# A nanobody against a GIY-YIG domain protein

The starting design is a 116-residue nanobody that sits against its target, a GIY-YIG domain-containing protein from an Alphaproteobacteria bacterium, using its framework as well as its CDR loops. Every structure and binding outcome here is a model's prediction, and none comes from an experiment.

Target: MQEHVYWVYILFDTRAGETYIGVTNDLKRRVFEHKMELISGFTKDKHIHKLGYYEEYKYIDNAIAREKALKKWKRAWKYRLIESMNPEWKDLASDLDEYIANVSGV

Starting nanobody: EVQLVESGGGQVETGGSLRLSCQASGSTGKILNMAWFRQRPGKEREFVATILTDGGVTTYGSSVKGRFTISRDNAKSTVYLQMNSLKPEDTAVYYCYALTHDSSSWGQGTQVTVSS

The predicted pose of the binder on its target:
Amino acid sequence: MQEHVYWVYILFDTRAGETYIGVTNDLKRRVFEHKMELISGFTKDKHIHKLGYYEEYKYIDNAIAREKALKKWKRAWKYRLIESMNPEWKDLASDLDEYIANVSGV
Amino acid sequence: EVQLVESGGGQVETGGSLRLSCQASGSTGKILNMAWFRQRPGKEREFVATILTDGGVTTYGSSVKGRFTISRDNAKSTVYLQMNSLKPEDTAVYYCYALTHDSSSWGQGTQVTVSS
Repeated sequence: MQEHVYWVYILFDTRAGETYIGVTNDLKRRVFEHKMELISGFTKDKHIHKLGYYEEYKYIDNAIAREKALKKWKRAWKYRLIESMNPEWKDLASDLDEYIANVSGV
Repeated sequence: EVQLVESGGGQVETGGSLRLSCQASGSTGKILNMAWFRQRPGKEREFVATILTDGGVTTYGSSVKGRFTISRDNAKSTVYLQMNSLKPEDTAVYYCYALTHDSSSWGQGTQVTVSS
């Protein structure tokens, strides 16, 4: 049984650098699109393409409310949120390949 | 500072279940989240699950989503990791992690071994 899944996510360029917050129903595709936009030169977000943090939601309204709240957070609070699951500031995009492979087999 | 003590590790057969516990002590009122990480043999430490103090938001690593559940008992400053449908690739040392505004703490780890 498939259920709709929504993601609130944070991209970053460097540790304690610039961040981007978004909502999507397909995290891997959206992260890939951000990376392709960087390569093609379309983005003006200063090369922000690494996945630093993500949260899963069942209902789109809750995801949107969270995204709006996070956009108003102080920068230091967003960095601590990233560190809540990503203390080494890795690009988490590689973890999504494992997740997608596991889910797509159903 | 926060001190973390894990328990509940052990050996279990494929398909089995285990429940890990992590009790926090010290400056627990400043904890922003508690989380589980693991280090599989020959691999780097990887994220498993986190639960935020504010709002209780939970997030899971892709390899455990749907099989593991993180939960919290605020009265005891304790988090749990319920691990179901265990696979041999879940064999690892599991570490408890806590983040505060100005520091982070790791437990010493508890071994989980899943036999085929």

Numbering is sequential along each chain, not by an antibody scheme. In the framework, Phe37 and Phe47 rest on the target's Met85, while Glu44 and Lys65 form salt bridges with its Lys90 and Glu56. In CDR2, Thr59 lies against the target's Tyr54 and Met85. In CDR3, Tyr97 meets the target's Ser84, and Leu99 and His101 meet its Arg80. All mutations are in the nanobody.

## CDR2 and CDR3 across the strands and helices

What happens with Val57Ala in CDR2, plus Leu99Thr and His101Gln in CDR3?

Result: the variant scores far below the starting design and has no reliable pose. Leu99 lay against the target's Arg80, and the backbone of His101 hydrogen-bonded to it. Shortening Leu99 and Val57, which grazed the target's Tyr57, may remove useful nonpolar surface.

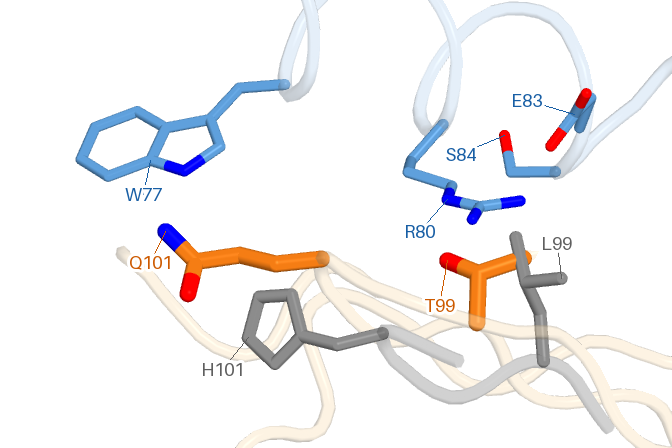
His101Gln and Leu99Thr near the target's Trp77 and Arg80, with old side chains gray, new ones orange and target residues blue. Each close-up shows one of several predicted models, with close polar atoms joined by dashes; some don't hold up in repeat predictions, and the text doesn't count them.

How do Thr59Val, Tyr97Arg and Asp102Met fare?

Result: a large predicted loss, with the binding position uncertain. Valine keeps the shape of Thr59 but lacks its hydroxyl, and arginine puts a charge where a ring met the target's Ser84. Either could be costly.

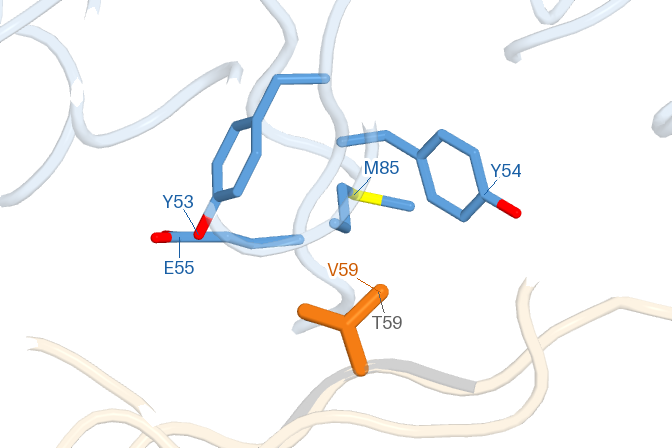
Thr59Val, laid onto the earlier pose, by the target's Tyr54 and Met85.

What about three aromatics, Val57Trp, Thr59Tyr and Asp102Tyr?

Result: this scores far below the start, and the model cannot place it with confidence. Thr59 already touches the target's Tyr54 and Met85, so a ring there may lack room.

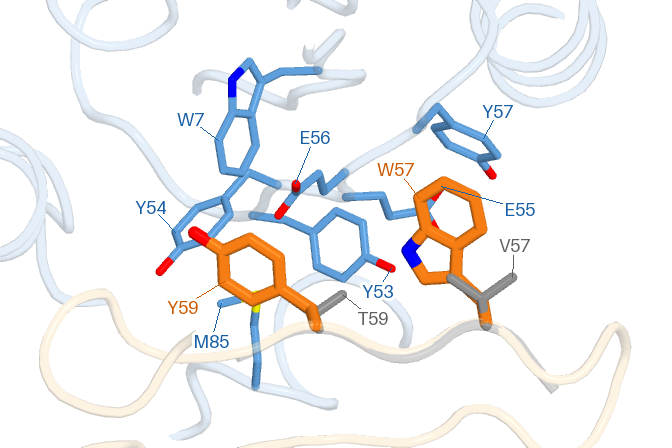
Thr59Tyr and Val57Trp, laid onto the earlier pose, near the target's Tyr54, Tyr57 and Met85.

## The edges of the three loops

What follows from Asn33Leu in CDR1, with Thr100His and Ser103Gly in CDR3?

Result: the predicted loss is large, and no dependable pose emerges. Asn33 only brushed the target's Ser84, and the other two its Arg80, so the contacts explain little.

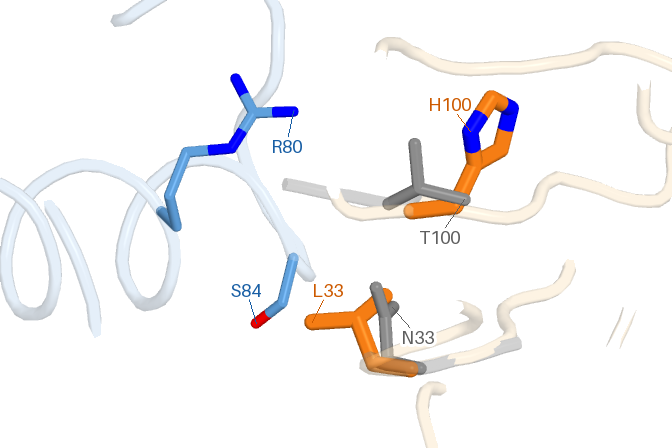
Asn33Leu and Thr100His, laid onto the earlier pose, near the target's Arg80 and Ser84.

And if Thr53Ser, Asp54Glu and Val57Pro all go into CDR2?

Result: the variant falls far below the start, without a settled pose. Only Val57 made even a light steady contact, with the target's Tyr57. Proline restricts the backbone and could distort the loop.

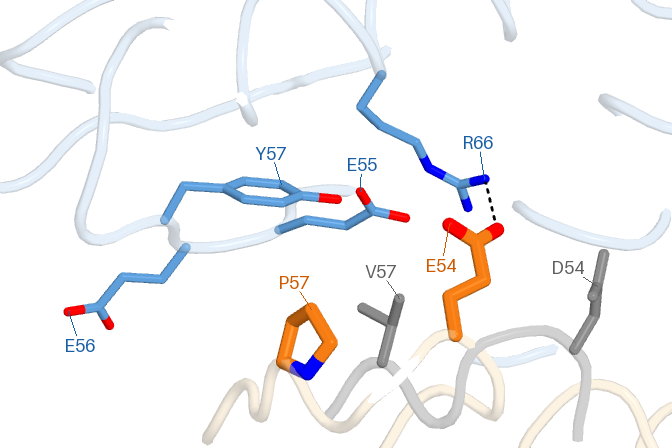
Val57Pro and Asp54Glu near the target's Tyr57 and Arg66.

What does Asp54Glu do alongside His101Phe and Asp102Glu?

Result: a predicted gain, making this the best design so far, with all three mutations carried forward. Phe101 keeps the backbone hydrogen bond to the target's Arg80 and adds packing against its Trp73 and Trp77. A nonpolar ring suits those tryptophans and is the likeliest cause, though it is not tested alone. Glu54 still has no steady partner, and Glu102 only skims the target's Arg80.

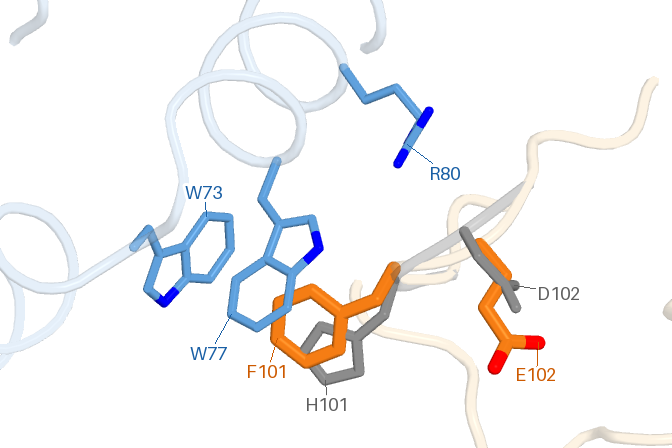
His101Phe and Asp102Glu by the target's Trp73, Trp77 and Arg80, with the old binder laid onto the new pose.

From this design, where do Gly29Ser, Val57Pro and Glu102Asp lead?

Result: far below the best design so far, with no trustworthy pose. Gly29 had no steady contact, but Val57 now rests on the target's Tyr57. Proline may again disturb this part of CDR2.

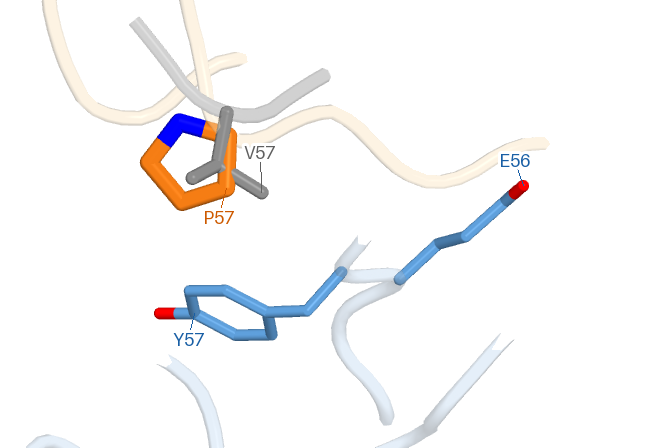
Val57Pro beside the target's Glu56 and Tyr57.

## Around the target's Ser84

How does the nanobody take Thr50Ser, Tyr97Trp and Ser103Tyr?

Result: a large loss is predicted, and placement is uncertain. Thr50 lightly touched the target's Met85, and Tyr97 lay against its Ser84. Tryptophan may fit that spot poorly, although the other mutations could equally be responsible.

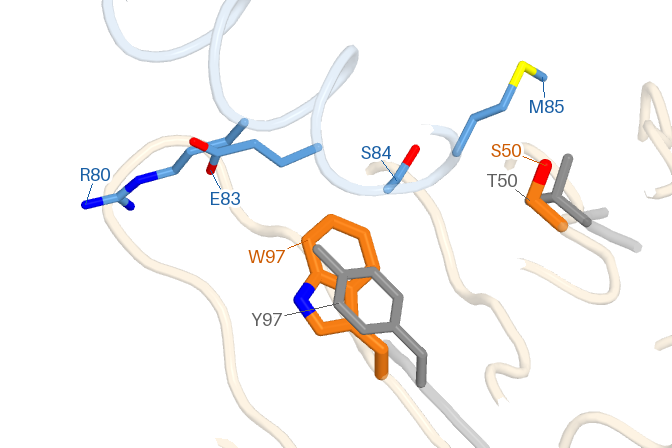
Tyr97Trp and Thr50Ser near the target's Ser84 and Met85.

What comes of Asn33Leu, Thr53Ser and Thr100Gln?

Result: the variant scores above the best design so far and replaces it, keeping all three mutations. At the target's Ser84, the hydrogen bond Asn33 had come to make gives way to packing by Leu33, and Leu99 loses its contact. Glu102 gains a hydrogen bond to the target's Trp77, while Ser53 and Gln100 contribute little directly. Asn33Leu and Thr53Ser each appeared earlier in a losing variant, so a group's outcome need not reflect each member.

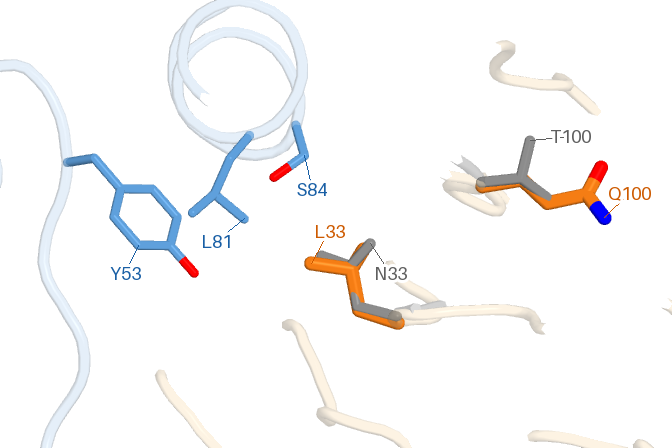
Asn33Leu and Thr100Gln near the target's Leu81 and Ser84.

Next, what of Leu33Tyr, Leu99Phe and Glu102Met?

Result: it scores far below the new best design and lacks a reliable pose. Rings may crowd the places where Leu33 met the target's Ser84 and Leu99 its Arg80 and Leu81. Methionine also gives up the carboxylate suited to bonding with the target's Trp77.

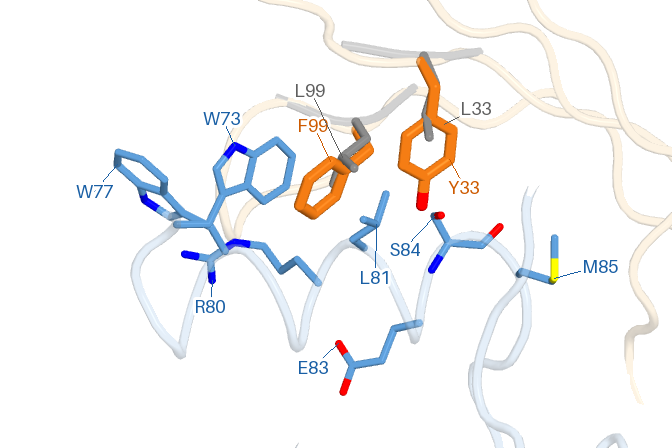
Leu99Phe and Leu33Tyr, laid onto the earlier pose, near the target's Arg80, Leu81 and Ser84.

## Leu52 and the flanking loops

What is the effect of Leu52Met, Tyr97Phe and Phe101Met?

Result: these modest-looking swaps bring a large predicted loss and an unresolved pose. Tyr97 loses its hydroxyl, and flexible methionine may be a poor substitute for a flat ring against the target's Trp73 and Trp77.

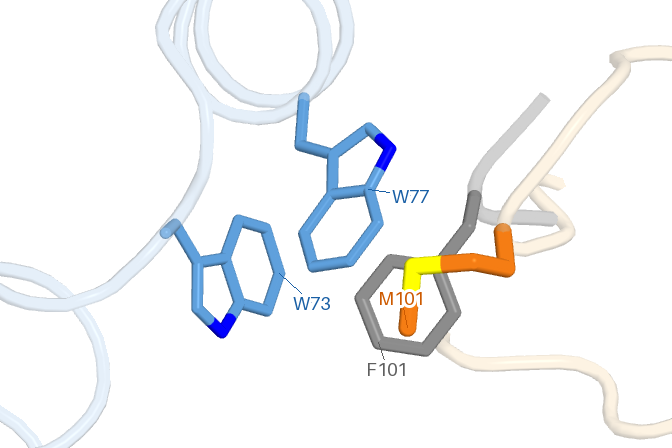
Phe101Met, laid onto the earlier pose, by the target's Trp73 and Trp77.

How about Leu33Ser, Leu52Pro and Ser103Asp?

Result: the variant lands far below the best design so far, with no clear placement. Serine offers less surface to the target's Ser84. Leu52 only grazed the target's Tyr53, Glu55, Tyr57 and Arg66, but proline could reshape its loop.

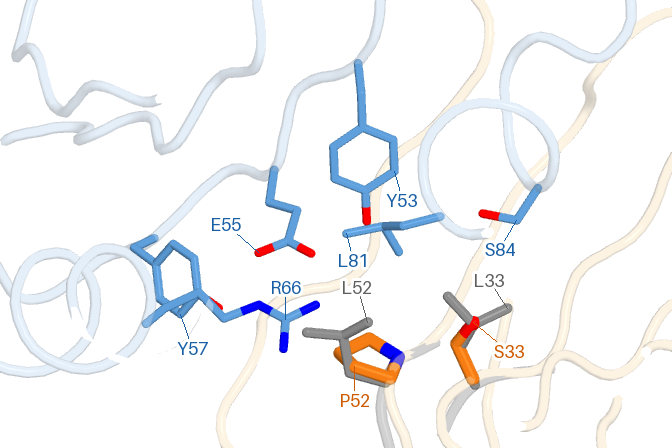
Leu33Ser and Leu52Pro near the target's Tyr57, Arg66 and Ser84.

What do Leu52Ile, Thr59His and Phe101Ile bring?

Result: a large predicted loss, again without a dependable pose. Isoleucine removes the ring facing the target's tryptophans. Thr59 by now also hydrogen-bonds to the backbone of the target's Glu56, an arrangement that bulkier histidine may not reproduce.

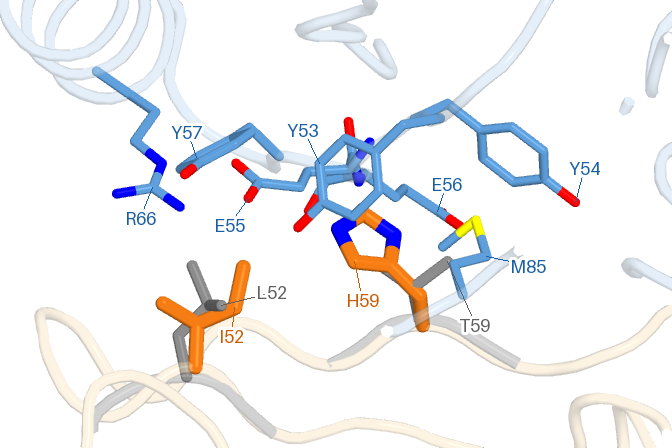
Thr59His and Leu52Ile, laid onto the earlier pose, near the target's Tyr54, Glu56 and Met85.

## CDR2 against the target's strand

What happens with Ser53Thr, Val57Thr and Glu102Asp?

Result: this scores below the best design so far. Thr53 makes no steady contact, and Thr57 still lies against the target's Tyr57. Asp102 loses the hydrogen bond to the target's Trp77, merely brushing it and Arg80. The shorter reach of aspartate is a plausible cause, though not an isolated one.

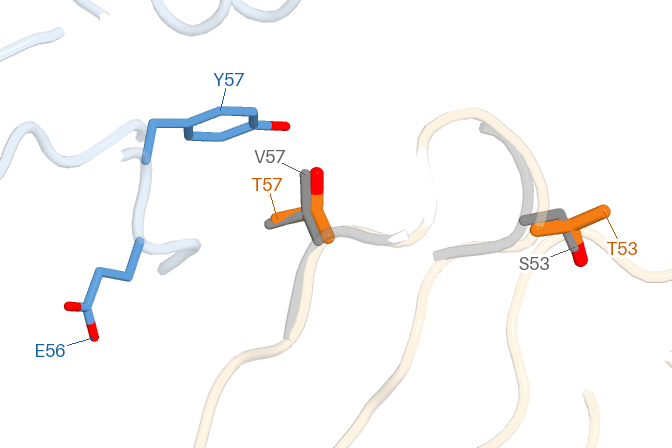
Val57Thr and Ser53Thr near the target's Glu56 and Tyr57.

Where do Leu33Ala, Thr58Tyr and Thr59Leu leave the design?

Result: far below the best design so far, its pose in doubt. Alanine trims the surface facing the target's Ser84, and tyrosine adds bulk where Thr58 skimmed its Glu56. Leucine has no hydroxyl to offer that residue's backbone.

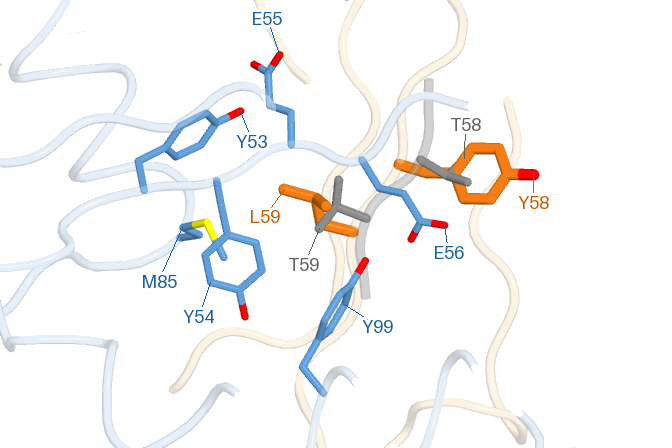
Thr59Leu and Thr58Tyr near the target's Tyr54, Glu56 and Met85.

And Thr59Leu with Tyr97Lys and Ser103Val?

Result: the model predicts a large loss and gives no firm pose. Besides removing the Thr59 hydroxyl, this puts a flexible, charged chain in place of the ring against the target's Ser84. Either may contribute.

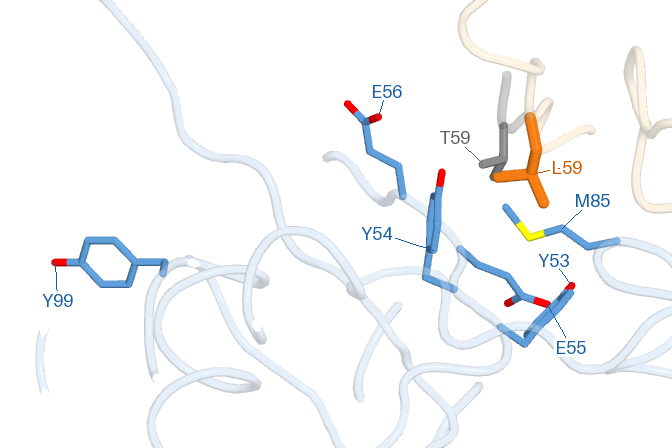
Thr59Leu near the target's Tyr54, Glu56 and Met85.

## The whole interface

The best design overall carries Asn33Leu, Thr53Ser, Asp54Glu, Thr100Gln, His101Phe and Asp102Glu. It scores far above the start, and its predicted interface is moderately confident.

Final nanobody: EVQLVESGGGQVETGGSLRLSCQASGSTGKILLMAWFRQRPGKEREFVATILSEGGVTTYGSSVKGRFTISRDNAKSTVYLQMNSLKPEDTAVYYCYALQFESSSWGQGTQVTVSS

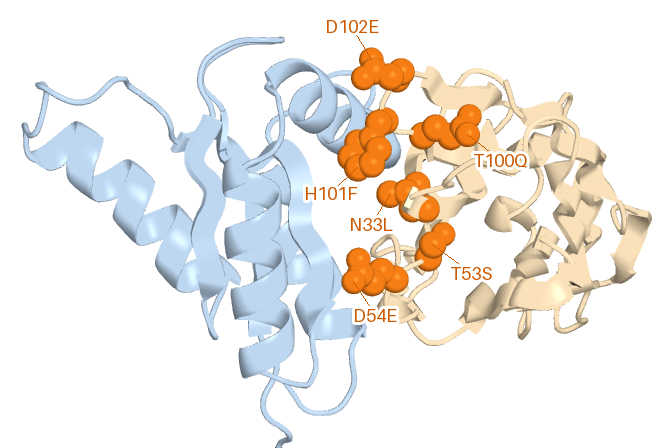
The final complex, with the target pale blue, the nanobody pale orange and the changed side chains as orange spheres.

What does this target want? Since mutations always come in threes, each preference is an inference. The predictions favor an aromatic ring at nanobody position 101 against the target's Trp73 and Trp77, and a glutamate at 102 long enough to reach that Trp77. Along the target's Arg80, Leu81 and Ser84, they favor Leu33, Tyr97 and Leu99. Against its strand, they favor Val57 and the small, hydroxyl-bearing Thr59.

The framework contacts are never mutated but persist: Phe37 and Phe47 cover the target's Met85, Glu44 and Lys65 pair with its Lys90 and Glu56, and Ser62 lies against its Tyr99.

The predictions argue against proline in CDR2, added bulk at 59, positive charge at 97 and loss of the ring at 101. They also counsel care with Leu52 and Ser103: both make only light contacts, yet every variant that changes either scores far below the best design so far.